Mutating a nanobody against XkdF

The target is the phage-like element PBSX protein XkdF, from an uncultured Caudovirales phage.

Target sequence: MKIVEVTLDKKDIADIVHCAIEGGINYWGECRGYKWSEWYEPDPEKSYKTEHGEYNAEKLKELPDNYVYVQIKEDEDSVEPTRSPNTWVQIRKADIERGFALAFAKHPHLYQARDGEVDMDATGGEIIMQYAIFGELIYG

Starting nanobody, numbered sequentially along the chain: EVKLVESGGGLVQPGGSLRLSCAASGSDTFLNIMGWYRQTPGKQRDLVADINVDGSTNYGDSVKGRFTISRDNTKNTVYLQMNSLKPEDTAVYYCYGRYLLGRPYWGQGTQVTVSS

Co-folded model of the target and the binder:
């Protein structure tokens, strides 16, 4: 059996968080504390206004390892009785990397790599966050 | 599936020391929080110490200053150095772990007995 190794670069990290926030987390949780513009170099020559501010989405910054990309909380209605409701967890690079490793091991078909880049949709991003937070897929 | 395997318990005289170890296996990744609870007969499990993957620690009041928790993230292993042991430290010590949230994982427990 051959093990395929996929290394996440900063673009992959950004894509995972974008997909998760804009896609599937809404079914079981809430997101806060993300600022897209902090992830990218400002670009005054591309001053297009977006719902997320003015920035150059192709010029990612090098963010510190302890940077918090997003905070996530389970909806009160979703939480199993044995978990603490209303707990905001902070998602850092290492959490995303762990979530991806777990998600890829269990669901490789969702995370095909092409030309060294991970190709995923909003469902793939949300599932990574479940593995990062819970160590398993709870919401389906 | 994550499995926690404990070692290092035993019998020691008051004032002595023991070092507990707990290795997490069954995953290529590490747990965010690992630590130790202890339980005496008829009582609830009480926090002894835990440690986050970033190295931050939390200690129960009765062990602060005497016990030191540490972890080796490359081995997914947590250690509890127990110094100045007292008879009231006698308990079953359970390794504990979890990701950011989600269900807890527990070890089988290891007996620590402090007596003459």
């Amino acid at each position: 059996m051959k093990i395929v190794e996929v290394t996440l670069d900063k673009k992959d990290i950004a894509d995972i968080v974008h997909c998760a926030i804009e896609g599937g987390i809404n079914y079981w949780g809430e997101c806060r504390g993300y600022k897209w513009s902090e992830w990218y170099e400002p670009d005054p020559e591309k001053s297009y206004k977006t719902e997320h501010g003015e920035y150059n989405a192709e010029k990612l910054k090098e963010l510190p390892d302890n940077y918090v990309y997003v905070q996530i909380k389970e909806d009160e209605d979703s939480v199993e009785p044995t978990r603490s409701p209303n707990t905001w967890v902070q998602i850092r690079k290492a959490d995303i990397e762990r979530g991806f490793a777990l998600a890829f091991a269990k669901h490789p078909h969702l995370y095909q790599a092409r030309d060294g880049e991970v190709d995923m949709d909003a469902t793939g991003g949300e599932i990574i966050m479940q593995y990062a937070i819970f160590g398993e897929l709870i919401y389906g | 599936e994550v499995k926690l395997v404990e070692s290092g318990g035993g019998l020691v005289q008051p004032g002595g020391s023991l070092r507990l170890s707990c290795a997490a296996s069954g995953s290529d990744t590490f747990l965010n929080i690992m630590g130790w609870y202890r339980q005496t007969p008829g009582k609830q499990r009480d926090l002894v110490a835990d440690i986050n993957v970033d190295g931050s620690t939390n200690y129960g009041d009765s062990v602060k200053g005497r016990f030191t928790i540490s972890r080796d993230n490359t081995k997914n292993t947590v250690y509890l150095q127990m110094n100045s042991l007292k008879p009231e430290d006698t308990a079953v010590y359970y390794c504990y772990g979890r990701y950011l949230l989600g269900r807890p994982y527990w070890g089988q427990g290891t007996q620590v007995t402090v007596s003459s």

All structures and binding outcomes here are predictions, untested by experiment.

1. The starting nanobody is the first reference. In its CDR3, Tyr99 rests on target Arg98, Leu102, Phe134 and Gly135, while Leu100 contacts target Ile133 and shares a backbone hydrogen bond with it. What happens on mutating tyrosine 99 to glutamine and leucine 100 to tryptophan? Result: The variant scores far below the reference, with no reliable pose. Losing the ring, crowding its neighbor, or both may be responsible.

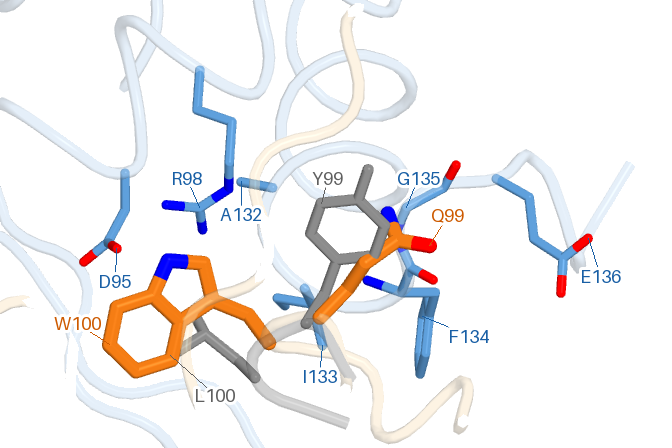
Gln99 and Trp100 overlaid on the reference pose near target Arg98, Ile133 and Phe134, with old side chains gray, new ones orange and target residues blue. In every panel, a dashed line is a polar contact in that particular model; only those that persist from model to model count as bonds in the text.

2. Nanobody Asp28 in CDR1 has no stable contact. Leu101 in CDR3 lies against target Thr87, Val89, Ile133 and Phe134, with a backbone hydrogen bond to Ile133. How do aspartate 28 to isoleucine and leucine 101 to glycine fare? Result: The pair is predicted to improve binding and becomes the reference. Ile28 reaches target Ala101 and Leu102, while nanobody Thr29 loses Leu102. Gly101 keeps only the backbone bond, so the new hydrophobic contact in CDR1 may outweigh the lost packing.

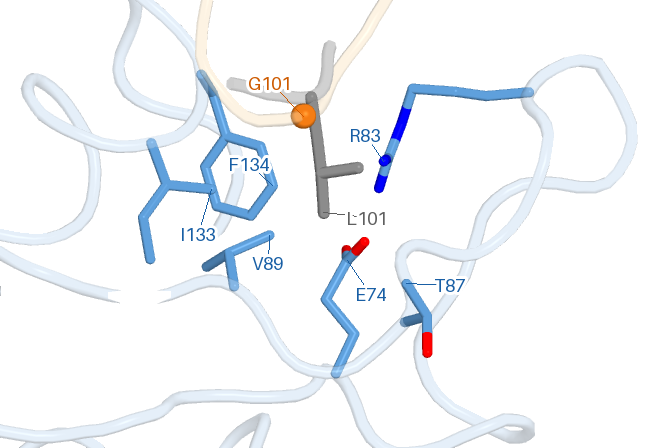
Leucine 101 to glycine beside target Val89, Ile133 and Phe134.

3. Nanobody Tyr99 retains its original contacts, and Leu100 now touches target Val89 and Asp95 as well as Ile133. What follows from tyrosine 99 to leucine and leucine 100 to valine? Result: The variant comes out far behind in the prediction and cannot be placed confidently. Both replacements are hydrophobic but smaller, suggesting that shape and reach matter.

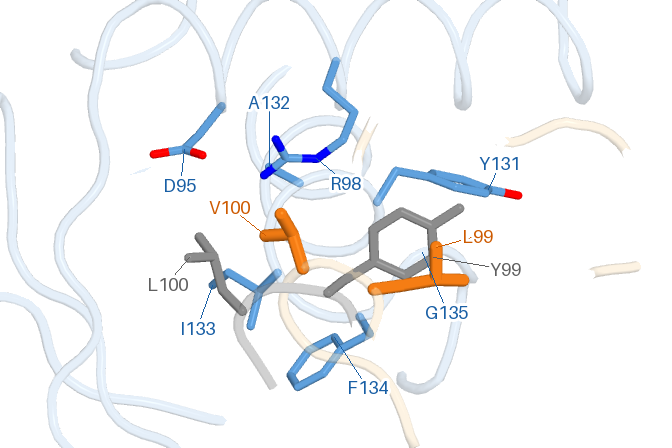
Leu99 and Val100 overlaid on the reference pose near target Asp95, Ile133 and Phe134.

4. Nanobody Ile28 contacts target Ala101 and Leu102, Thr29 contacts Arg98, and Gly101 makes only its backbone bond. What do isoleucine 28 to leucine, threonine 29 to valine and glycine 101 to leucine do? Result: This design outperforms the reference in silico and replaces it. Leu28 moves onto target Met1 and Val4, forming a backbone hydrogen bond with Val4. Val29 covers Arg98 and Leu102, Leu101 recovers its packing, and nanobody Phe30 gains target Ile3. Meanwhile, nanobody Asn32 loses a hydrogen bond to target Asp95, Tyr99 leaves Arg98 and Leu100 leaves Val89. Anchoring the target's N-terminus plausibly helps, though no mutation is isolated.

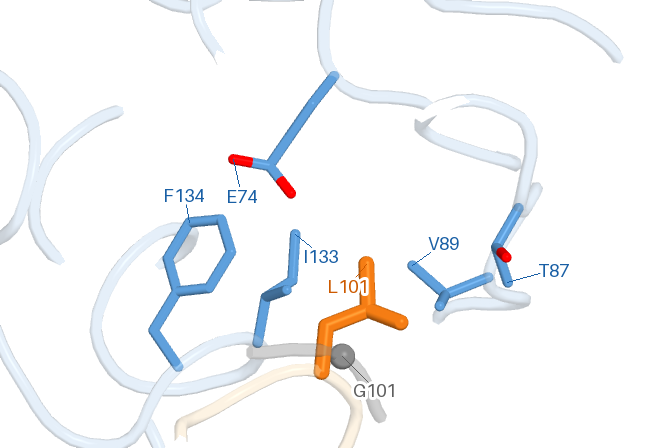
Glycine 101 to leucine beside target Thr87, Val89, Ile133 and Phe134.

5. Nanobody Leu28 holds target Met1 and Val4, and Tyr99 sits on Phe134 and Gly135. What is the effect of leucine 28 to aspartate and tyrosine 99 to proline? Result: The mutations are predicted to impair binding severely, leaving no dependable pose. Aspartate suits a nonpolar patch poorly, and proline may distort CDR3.

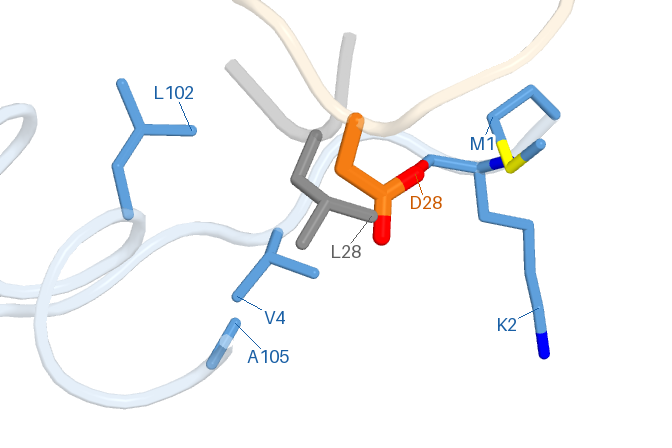
Leucine 28 to aspartate overlaid on the reference pose near target Met1 and Val4.

6. Nanobody Gly26 in CDR1 grazes target Met1, while Leu100 contacts Asp95 and Ile133. How do glycine 26 to aspartate and leucine 100 to arginine compare? Result: A much weaker binder is expected, and its placement is uncertain. Arginine could in principle pair with target Asp95, but may fit badly against hydrophobic Ile133.

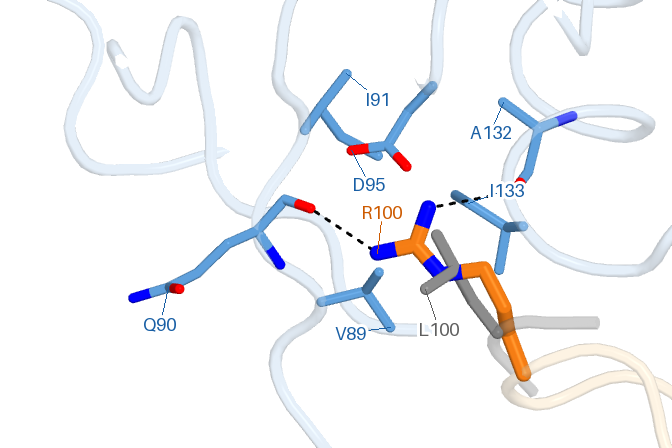
Leucine 100 to arginine near target Val89, Asp95 and Ile133.

7. Nanobody Asn32 in CDR1 lightly touches target Asp95, Arg98 and Ala132, while Leu28 holds Val4 and Leu100 holds Ile133. What comes of leucine 28 to phenylalanine, asparagine 32 to serine and leucine 100 to valine? Result: The variant underperforms heavily in silico, without a trustworthy pose. Both leucines make backbone bonds to the target, so reshaping them may unsettle two anchors at once.

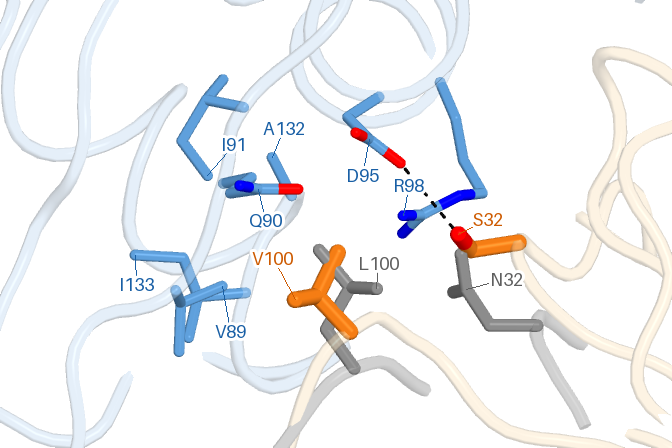
Leucine 100 to valine and asparagine 32 to serine near target Asp95, Arg98 and Ile133.

8. Nanobody Asn32 skims target Asp95, Arg98 and Ala132, and Leu101 covers Thr87, Val89, Ile133 and Phe134. What about asparagine 32 to histidine and leucine 101 to methionine? Result: The pair scores far below the reference, and no clear pose emerges. Position 101 has tolerated glycine, so lost packing alone is an unlikely cause. The bulkier histidine may intrude.

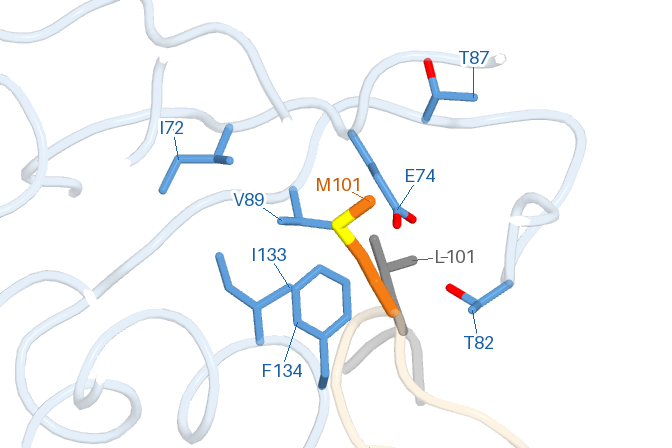
Leucine 101 to methionine near target Thr87, Val89 and Phe134.

9. Nanobody Ser27 in CDR1 brushes target Met1 and Ile3, while Leu100 and Leu101 both hydrogen-bond to the backbone of Ile133. How do serine 27 to aspartate, leucine 100 to proline and leucine 101 to phenylalanine perform? Result: Predicted binding is greatly impaired, with no convincing pose. Proline lacks an amide hydrogen and restricts the backbone, which could disrupt this pairing.

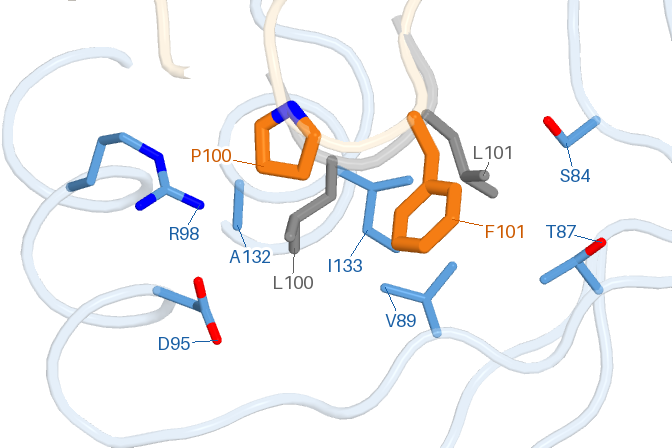
Leucine 100 to proline and leucine 101 to phenylalanine near target Val89, Asp95 and Ile133.

10. Nanobody Gly26 grazes target Met1, Phe30 rests on Ile3, and Arg103 in CDR3 forms a salt bridge with Glu136. What results from glycine 26 to isoleucine, phenylalanine 30 to glycine and arginine 103 to alanine? Result: The variant lands far behind in the prediction. Ile26 and Ala103 make no lasting contact, Gly30 only brushes target Arg98, and Leu28 loses both its packing and its bond with Val4. Nanobody Asn32 regains its bond to target Asp95 and Tyr99 returns to Arg98, apparently too little to offset the lost anchor and salt bridge.

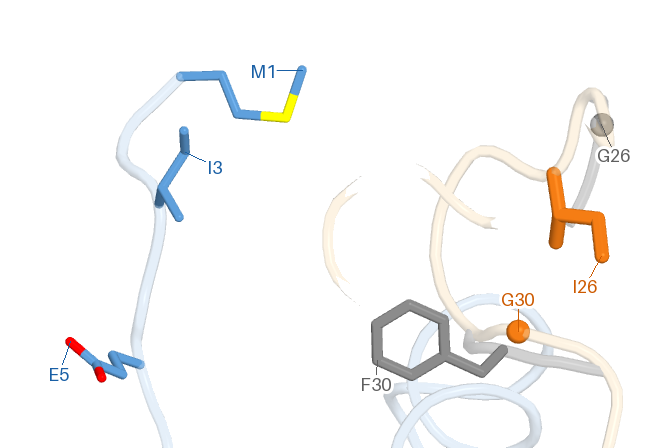
Phenylalanine 30 to glycine and glycine 26 to isoleucine near target Met1 and Ile3.

11. Nanobody Ser27 and Leu28 meet the target's N-terminus, and Tyr99 lies on target Phe134 and Gly135. What follows from serine 27 to alanine, leucine 28 to glycine and tyrosine 99 to lysine? Result: This is expected to be a far weaker binder, with its position unresolved. Stripping packing surface from both loops is a likely cause.

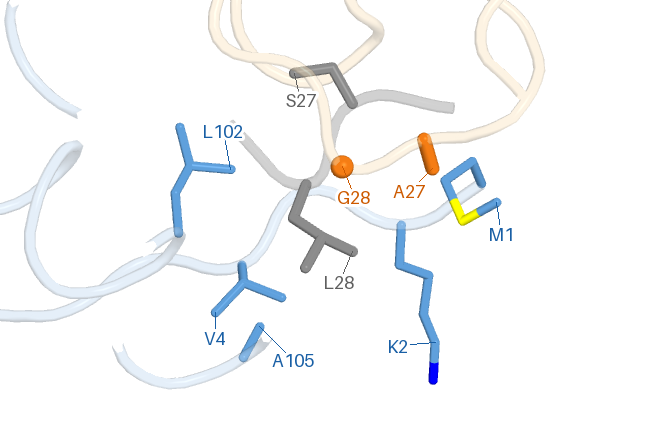
Leucine 28 to glycine and serine 27 to alanine overlaid on the reference pose near target Met1 and Val4.

12. Nanobody Leu28 contacts target Met1 and Val4, Asn32 sits near Asp95, and Leu101 covers Val89 and Phe134. How do leucine 28 to glutamine, asparagine 32 to tyrosine and leucine 101 to glutamine fare? Result: They underperform by a wide margin in silico, giving no reliable pose. Polar amides may suit these nonpolar surfaces poorly, and tyrosine may add crowding.

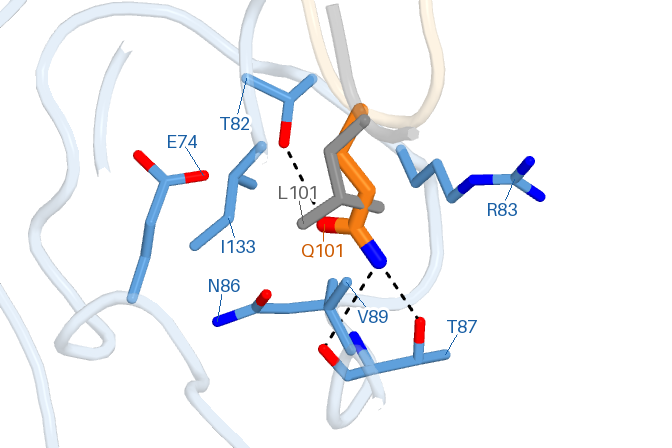
Leucine 101 to glutamine near target Thr87, Val89 and Ile133.

13. Nanobody Phe30 contacts target Ile3, and Leu101 contacts Thr87, Val89, Ile133 and Phe134. What happens with phenylalanine 30 to serine and leucine 101 to glycine? Result: The design scores above the reference and takes its place. Ser30 only skims target Ile3 and Arg98, and Gly101 keeps the backbone bond to Ile133. Nanobody framework residue Asn76 now meets target Ile3, and Leu100 regains Val89. Smaller side chains may let these neighbors settle closer.

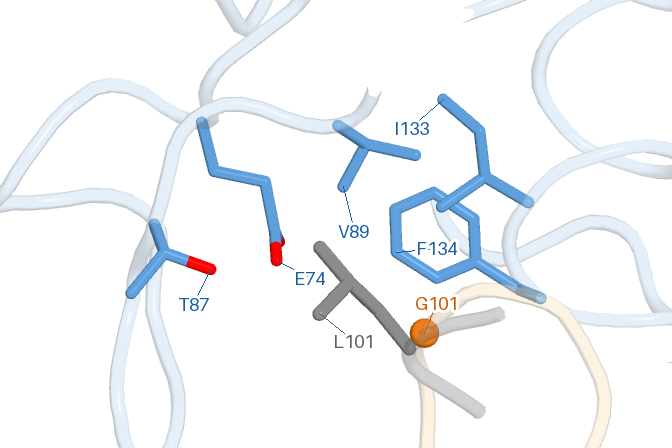
Leucine 101 to glycine beside target Thr87, Val89 and Phe134.

14. Nanobody Val29 lies against Arg98 and Leu102 in a target helix, and Val53 in CDR2 just reaches Arg98. What do valine 29 to tryptophan and valine 53 to tryptophan do? Result: They are predicted to impair binding sharply, and the pose is uncertain. There may be too little room beside the helix for such large rings.

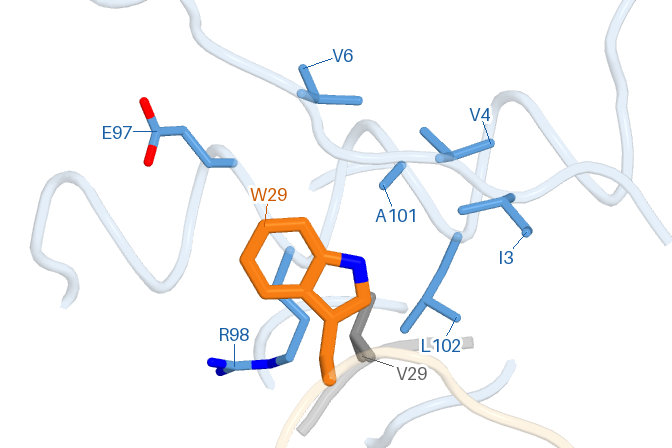
Valine 29 to tryptophan near target Arg98, Ala101 and Leu102.

15. Nanobody Gly26 and Ser27 lightly touch target Met1, while Tyr99 covers Phe134 and Gly135. How do glycine 26 to phenylalanine, serine 27 to methionine and tyrosine 99 to serine compare? Result: The variant scores far lower and yields no dependable pose. Serine probably cannot replace the ring's broad contact, though added bulk in CDR1 could also contribute.

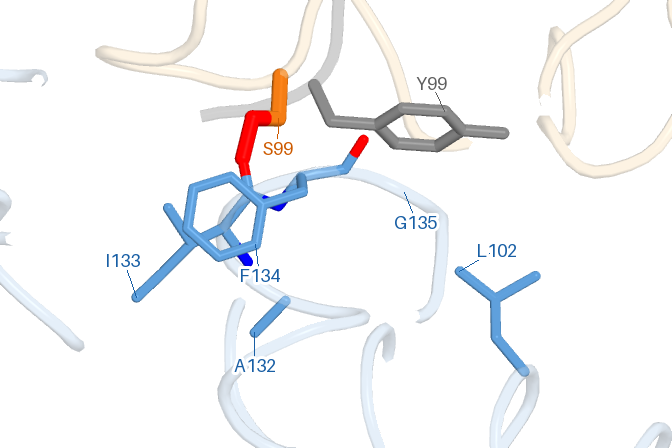
Tyrosine 99 to serine near target Leu102, Phe134 and Gly135.

16. Nanobody Ser27 brushes target Met1 and Ile3, and Arg103 now only grazes Arg83 and Glu136. What comes of serine 27 to tyrosine and arginine 103 to histidine? Result: The pair falls far behind in the prediction, without a clear pose. Such light contacts do not explain so large a drop.

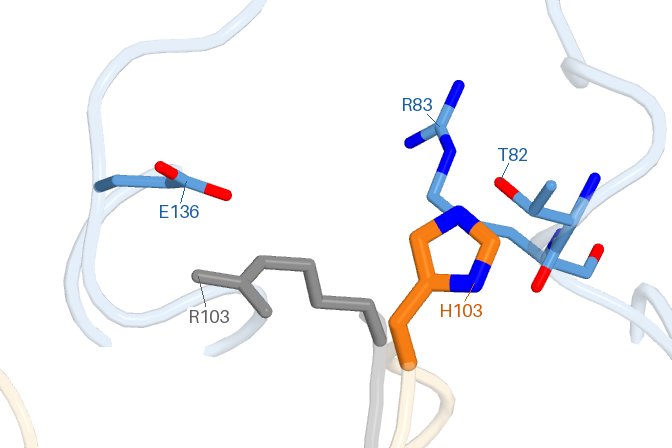
Arginine 103 to histidine overlaid on the reference pose near target Arg83 and Glu136.

17. Nanobody Asn32 skims target Asp95, Arg98 and Ala132, while Leu100 contacts Val89, Asp95 and Ile133. What is the effect of asparagine 32 to aspartate and leucine 100 to tryptophan? Result: A much weaker binder is expected, in a different pose. Asp32 has no stable contact, and Trp100 lies on target Ala94, Asp95 and Arg98, without the bond to Ile133. Tryptophan may not fit the leucine's site, and target Asp95 may repel the new aspartate.

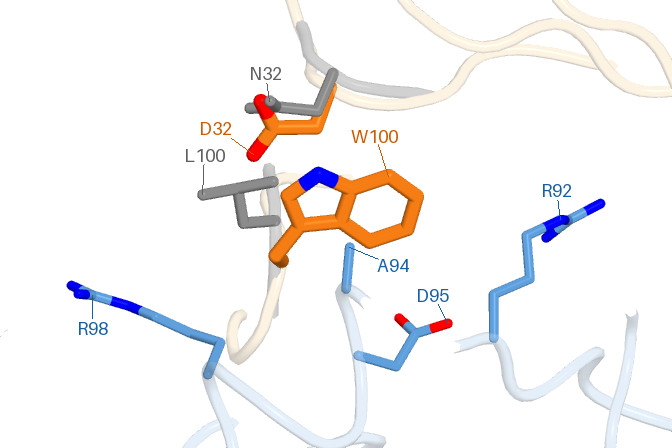
Leucine 100 to tryptophan and asparagine 32 to aspartate near target Ala94, Asp95 and Arg98, with the reference overlaid on the new pose.

18. Nanobody Ser30 lightly touches target Ile3 and Arg98, and Tyr99 rests on Phe134 and Gly135. How do serine 30 to phenylalanine and tyrosine 99 to glycine perform? Result: The variant underperforms badly in silico and cannot be placed confidently. Earlier references carry Phe30, so losing the tyrosine is the likelier cause.

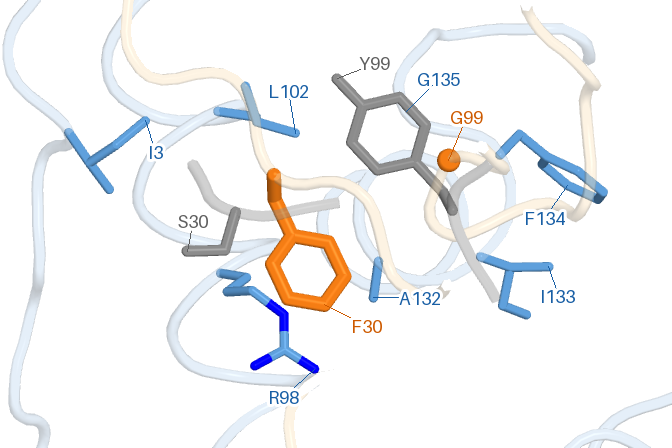
Phe30 and Gly99 overlaid on the reference pose near target Ile3, Arg98 and Phe134.

The best design comes from round 13 and differs from the start by Leu28, Val29, Ser30 and Gly101. It scores far above the starting nanobody, although its predicted interface is only moderately confident.

Final sequence: EVKLVESGGGLVQPGGSLRLSCAASGSLVSLNIMGWYRQTPGKQRDLVADINVDGSTNYGDSVKGRFTISRDNTKNTVYLQMNSLKPEDTAVYYCYGRYLGGRPYWGQGTQVTVSS

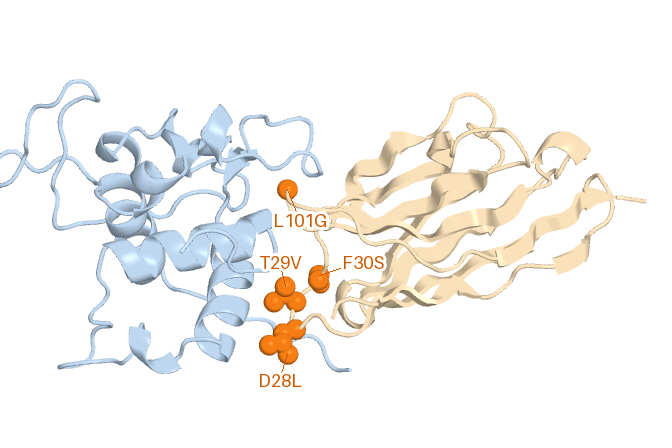
The final complex, with the target pale blue, the nanobody pale orange and the side chains that differ from the start as orange spheres.

Against this target, the predictions favor two anchors that combine backbone hydrogen bonds with hydrophobic packing. In CDR3, nanobody positions 100 and 101 pair with the backbone of target Ile133. Leucine at 100 fills the space by target Val89, Asp95 and Ile133, and tyrosine at 99 covers Phe134 and Gly135. Position 101 needs no side chain, and both glycine and leucine appear in improved designs. In CDR1, leucine at 28 holds target Val4, and a compact valine at 29 meets Arg98 and Leu102. A small serine at 30 accompanies the contact between framework Asn76 and target Ile3.

The predictions disfavor replacing nanobody Tyr99 or Leu100, making position 28 polar, and adding bulk at 26, 27 or 32 or tryptophans at 29 and 53. Variants that replace Asn32 or Arg103 also score far lower. Because every round combines mutations, these preferences are inferred from patterns, and none is established for a single position alone.